Q: The target is a phage protein, and its site features a loop lysine that both chains of an antibody Fv reach.

The target sequence is: MTIFETATREKFRYPSTKGQLTTEQLWELPLTAKSGFSLDDVAKAVNAELKAIDTESFVATETNPAKATLETKLEVVKHVIAIRLAEDQAAKAVAAKKLEKEKLIAVLGRKQDAVLENLTEAELLARINNL

The starting Fv is: VH: EVQLVQSGGGLVQPGRSLRLSCTASGFTFKYSSMSWVRQAPGKGLEWVGFIRSKINGYTTEYAASVKGRFTISRDDSKSIAYLQMNSLKTEDTAVYYCTRKDFDDAYWGQGTLVTVSS VL: DVVMTQSPLSLPVTPGEPASISCRSSQSLLDSDGYTWLDWYLQKPGQSPQLLIYLVSKRASGVPDRFSGSGSGTDFTLKISRVEAEDVGVYYCMQSGVNNTITFGPGTKVDIK

With each chain numbered sequentially, what kind of evidence describes this pair?

A: Every structure and binding outcome here is a computer prediction, not a measurement.

Q: Does light W37Y make binding tighter or looser?

A: Far looser, by prediction. In CDR-L1, the tryptophan lies against target K18 and F37, whereas the tyrosine candidate has no reliable pose. The smaller ring probably cannot cover both side chains.

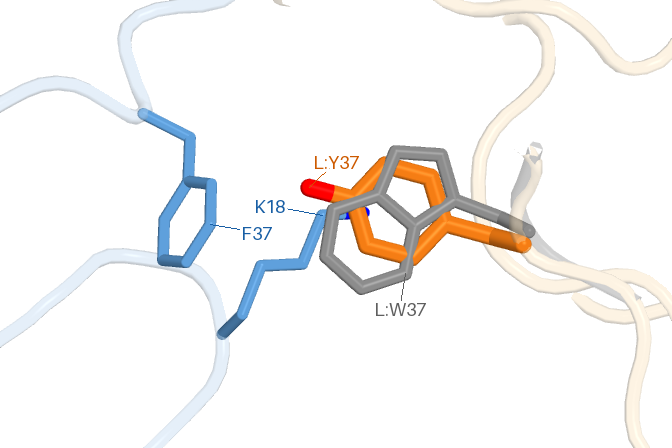
Light W37Y is overlaid on the earlier pose, with the old side chain gray, the new one orange, and target K18 and F37 blue. Throughout, dashed lines are the polar contacts of just the one model drawn; the text counts only contacts that most of the models share.

Q: Would heavy D102N/light W37R help or hurt?

A: It is expected to hurt badly. Heavy D102, in CDR-H3, rests against target Q20 and hydrogen-bonds to its backbone. With it and the tryptophan replaced, no convincing complex emerges. Arginine may repel target K18, but the two effects cannot be separated.

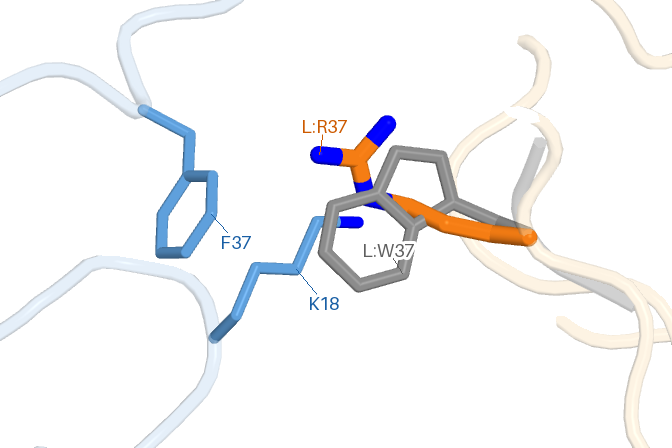
Light W37R is overlaid on the earlier pose beside target K18 and F37.

Q: Is light D33N positive, negative or null for affinity?

A: Strongly negative, as modelled. This CDR-L1 aspartate hydrogen-bonds to target S35 and touches target F37. Asparagine has nearly the same shape yet leaves the pose uncertain, so charge or hydrogen-bond pattern may matter.

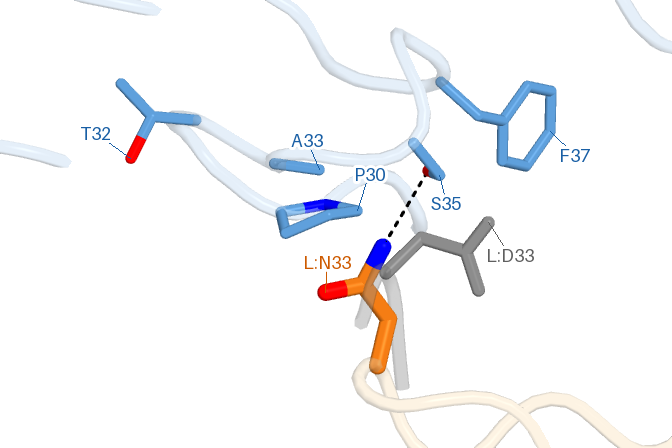
Light D33N appears with target A33, S35 and F37.

Q: Does heavy K101S tighten or loosen binding?

A: The prediction is looser. This CDR-H3 lysine only grazes target K18 and G19, and serine grazes just K18. Light S32 also loses its hydrogen bonds to the target backbone while light D33 shifts its contacts, suggesting an indirect effect.

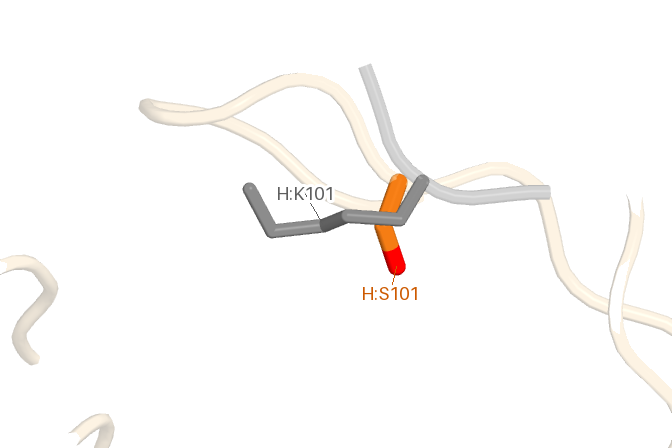
Heavy K101S is shown with no target residue near enough to draw.

Q: Would heavy D102R help the interaction?

A: It is predicted to hurt severely. Aspartate bonds to the target Q20 backbone, but with arginine the Fv cannot be placed reliably. A long, positive side chain probably cannot serve as that backbone's partner.

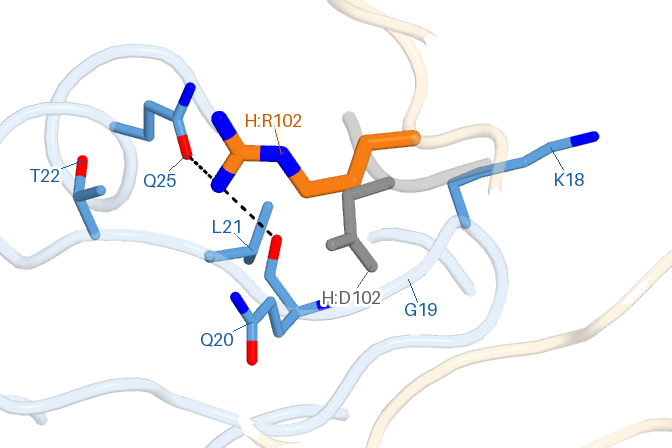
Heavy D102R appears with target K18, G19, Q20 and Q25.

Q: How does heavy K101Q rate?

A: Strongly negative for computed affinity. Like serine, glutamine brushes target K18 but no longer G19, and light S32 loses its bonds. Light D33 also leaves target F37. These shifts do not clearly explain so large a drop.

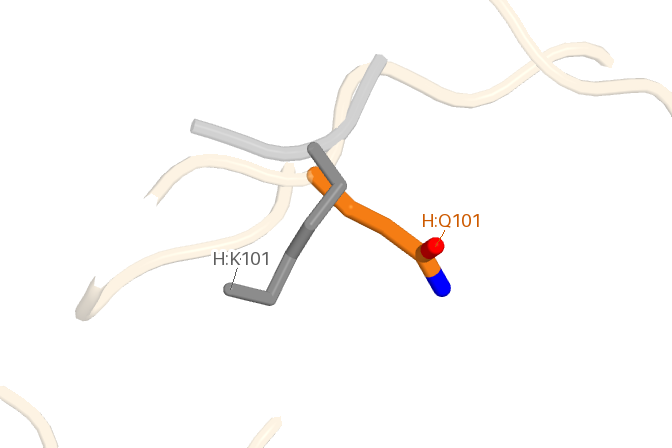
Heavy K101Q is shown with no target residue in drawing range.

Q: Is heavy F103Q tighter or looser?

A: Much looser in the model. This CDR-H3 phenylalanine nestles among target L21, Q25 and F37, while its backbone bonds to that of target K18. Glutamine yields no dependable pose, plausibly because this largely hydrophobic patch needs a ring.

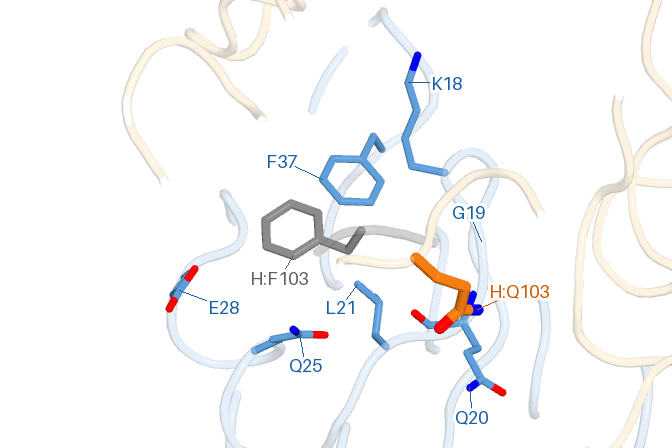
Heavy F103Q is overlaid on the earlier pose among target K18, L21, Q25 and F37.

Q: Does heavy Y31R/light S96D help or hurt?

A: It hurts predicted binding greatly. Heavy Y31, in CDR-H1, lies against target R13, Y14 and P15 and hydrogen-bonds to target E49 and K73. Light S96, in CDR-L3, bonds to target K18 through its backbone. The candidate's placement is uncertain, and either mutation could be responsible.

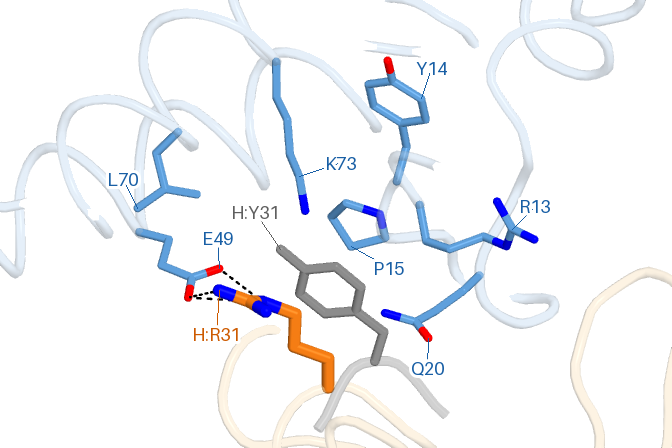
Heavy Y31R appears with target R13, Y14, P15, E49 and K73.

Q: Is heavy D102T positive, negative or null?

A: Very negative, by prediction, with no trustworthy pose. Threonine is small and polar, but being branched and neutral, it may fail to reproduce aspartate's bond to the target Q20 backbone.

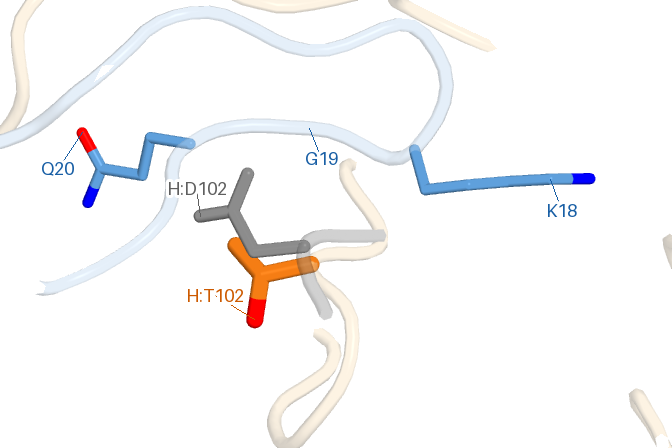
Heavy D102T is overlaid on the earlier pose near target K18, G19 and Q20.

Q: Does light S32I bind more tightly or more loosely?

A: More loosely, as computed. This CDR-L1 serine hydrogen-bonds to the backbone of target K34 and S35, while isoleucine merely leans on K34. Light Y35 also loses its bond to the target E28 backbone. Nonpolar contact seems a poor exchange here.

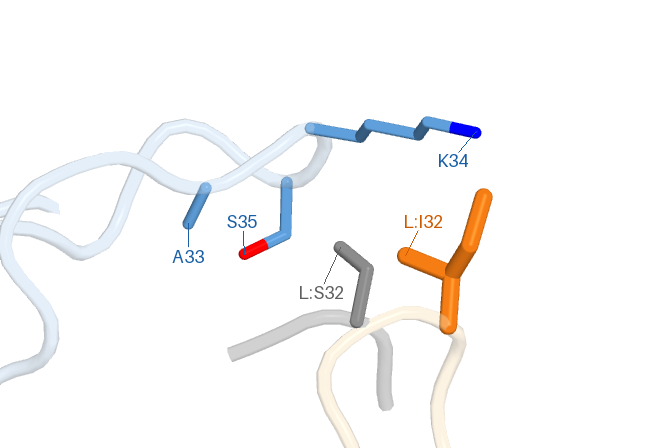
Light S32I appears with target A33, K34 and S35.

Q: Would heavy D102F/light D33S help or hurt?

A: It is expected to hurt a great deal. The aspartates that bond to target Q20 and S35 both go, and no clear binding arrangement remains. Each mutation's share is unknown.

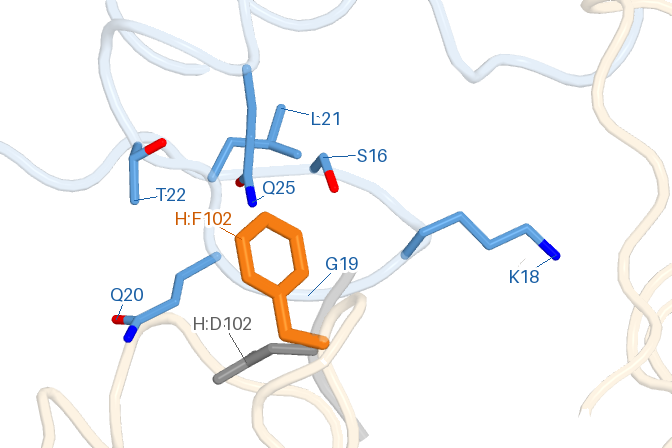
Heavy D102F is overlaid on the earlier pose near target K18, G19, Q20 and Q25.

Q: How does light D33G rate for affinity?

A: Negative, in the prediction. Glycine gives up the bond to target S35 and the contact with F37, only skimming target P30, A33 and S35. A pose survives, so having no side chain may be less disruptive than having a mismatched amide.

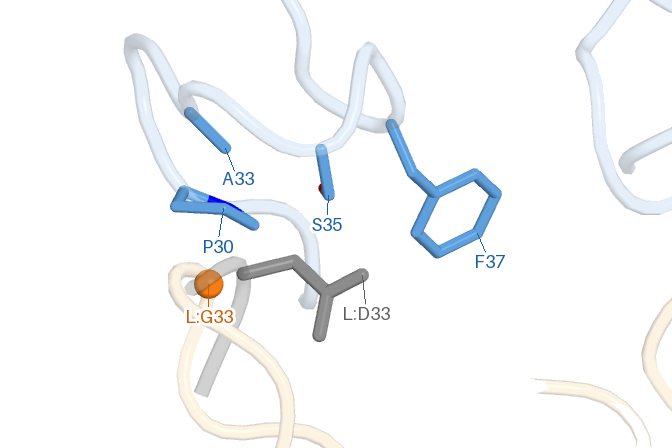
Light D33G appears with target P30, A33, S35 and F37.

Q: Is heavy K101M/D102E tighter or looser?

A: Far looser, as modelled. The original pair sits along target K18, G19 and Q20, while the new pair gives no settled pose. Glutamate keeps the charge but may overreach, and losing the lysine could also account for the result.

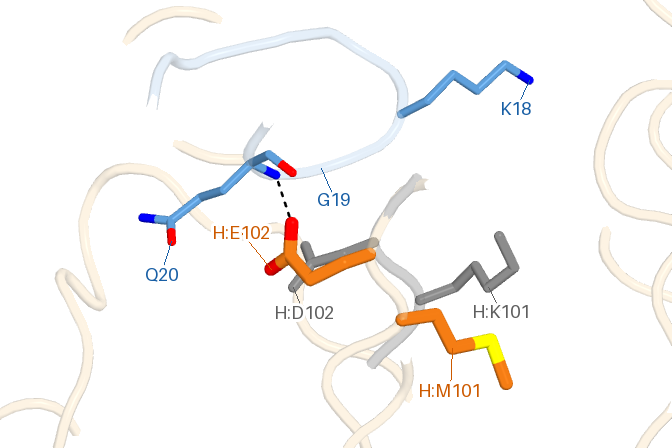
Heavy K101M/D102E appears with target K18, G19 and Q20.

Q: Would heavy F27M/N56Q help or hurt?

A: It helps predicted binding, and both mutations carry forward in the best design so far. In CDR-H2, heavy N56 scarcely reaches target S16 and T17. The longer glutamine rests on T17, and heavy I55 gains contact with target S16. Heavy position 27, in CDR-H1, has no steady target contact before or after. Extra reach may explain the gain, but neither mutation is tested alone.

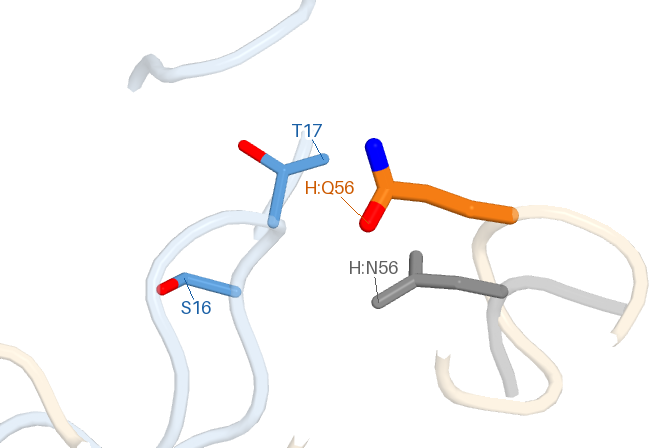
Heavy N56Q appears with target S16 and T17.

Q: Against that design, how does heavy D102N/light D33L rate?

A: Strongly negative for modelled affinity. The aspartates hydrogen-bond to target Q20 and S35, and their neutral replacements leave the complex unresolved. This fits earlier losses at both positions without isolating either.

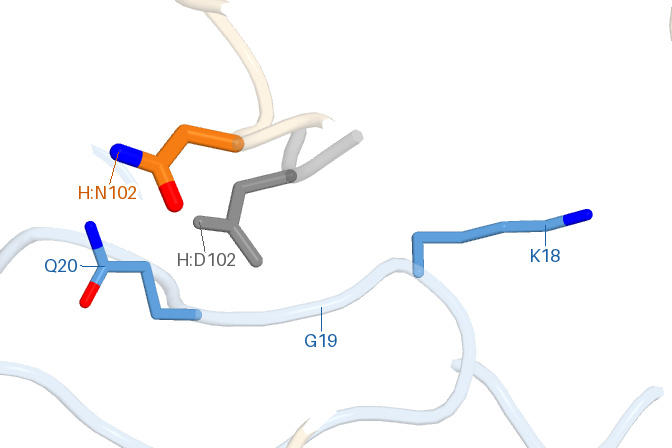
Heavy D102N is overlaid on the earlier pose beside target K18, G19 and Q20.

Q: Does heavy Y31L bind more tightly or more loosely than the best design so far?

A: Much more loosely, by prediction. Leucine still touches target P15 and Q20, but loses Y14 and the hydrogen bonds to E49 and K73. CDR-H3's bonds to the target backbone also rearrange. Tyrosine's ring and hydroxyl probably both contribute.

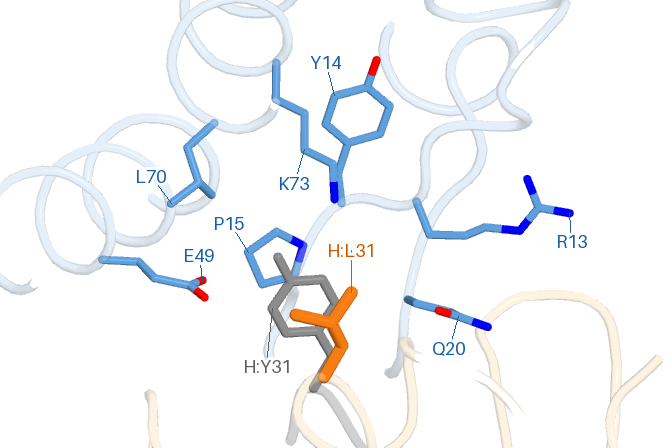
Heavy Y31L appears with target Y14, P15, Q20, E49 and K73.

Q: Does heavy F103Y help or hurt?

A: It helps computed binding and is kept. Tyrosine preserves the ring's contacts with target L21, Q25 and F37 and the backbone bond to target K18. It adds a hydrogen bond to target E28, presumably through its hydroxyl. Light D33 also gains contact with target A33 and bonds to the backbone of target K34 and S35.

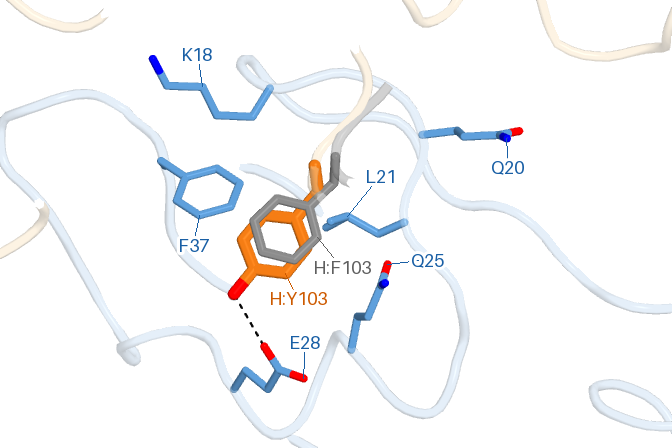
Heavy F103Y appears with target K18, L21, Q25, E28 and F37.

Q: Which design is best overall?

A: The one carrying heavy F27M/N56Q/F103Y, which has a confidently modelled interface and is predicted to bind far better than the start.

Its sequence is: VH: EVQLVQSGGGLVQPGRSLRLSCTASGMTFKYSSMSWVRQAPGKGLEWVGFIRSKIQGYTTEYAASVKGRFTISRDDSKSIAYLQMNSLKTEDTAVYYCTRKDYDDAYWGQGTLVTVSS VL: DVVMTQSPLSLPVTPGEPASISCRSSQSLLDSDGYTWLDWYLQKPGQSPQLLIYLVSKRASGVPDRFSGSGSGTDFTLKISRVEAEDVGVYYCMQSGVNNTITFGPGTKVDIK

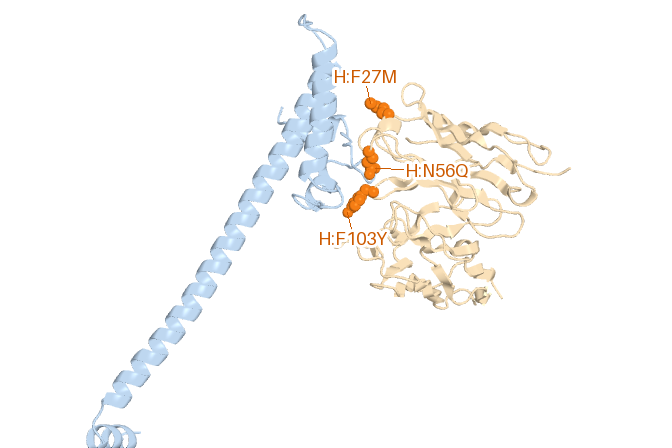
The final complex shows the target in pale blue, the binder in pale orange and the changed side chains as orange spheres.

Q: What does this target want from a binder?

A: The predictions favor aromatic anchors: heavy Y31 against target Y14 and P15 with bonds to E49 and K73, light W37 across target K18 and F37, and tyrosine at heavy 103, covering target L21 and F37 while reaching E28.

Around these, they favor short polar partners for the target's loops: aspartate at heavy 102 and light 33, and serine at light 32. Heavy K101 is worth keeping despite its faint contact, and heavy Q56 is favored together with M27. Salt bridges from heavy K30 to target E49 and from light K58 to target E28 appear in the final model but are untested.

They argue against shrinking or removing the rings, replacing either aspartate even with a similar residue, and trading hydrogen bonds to the target backbone for hydrophobic bulk.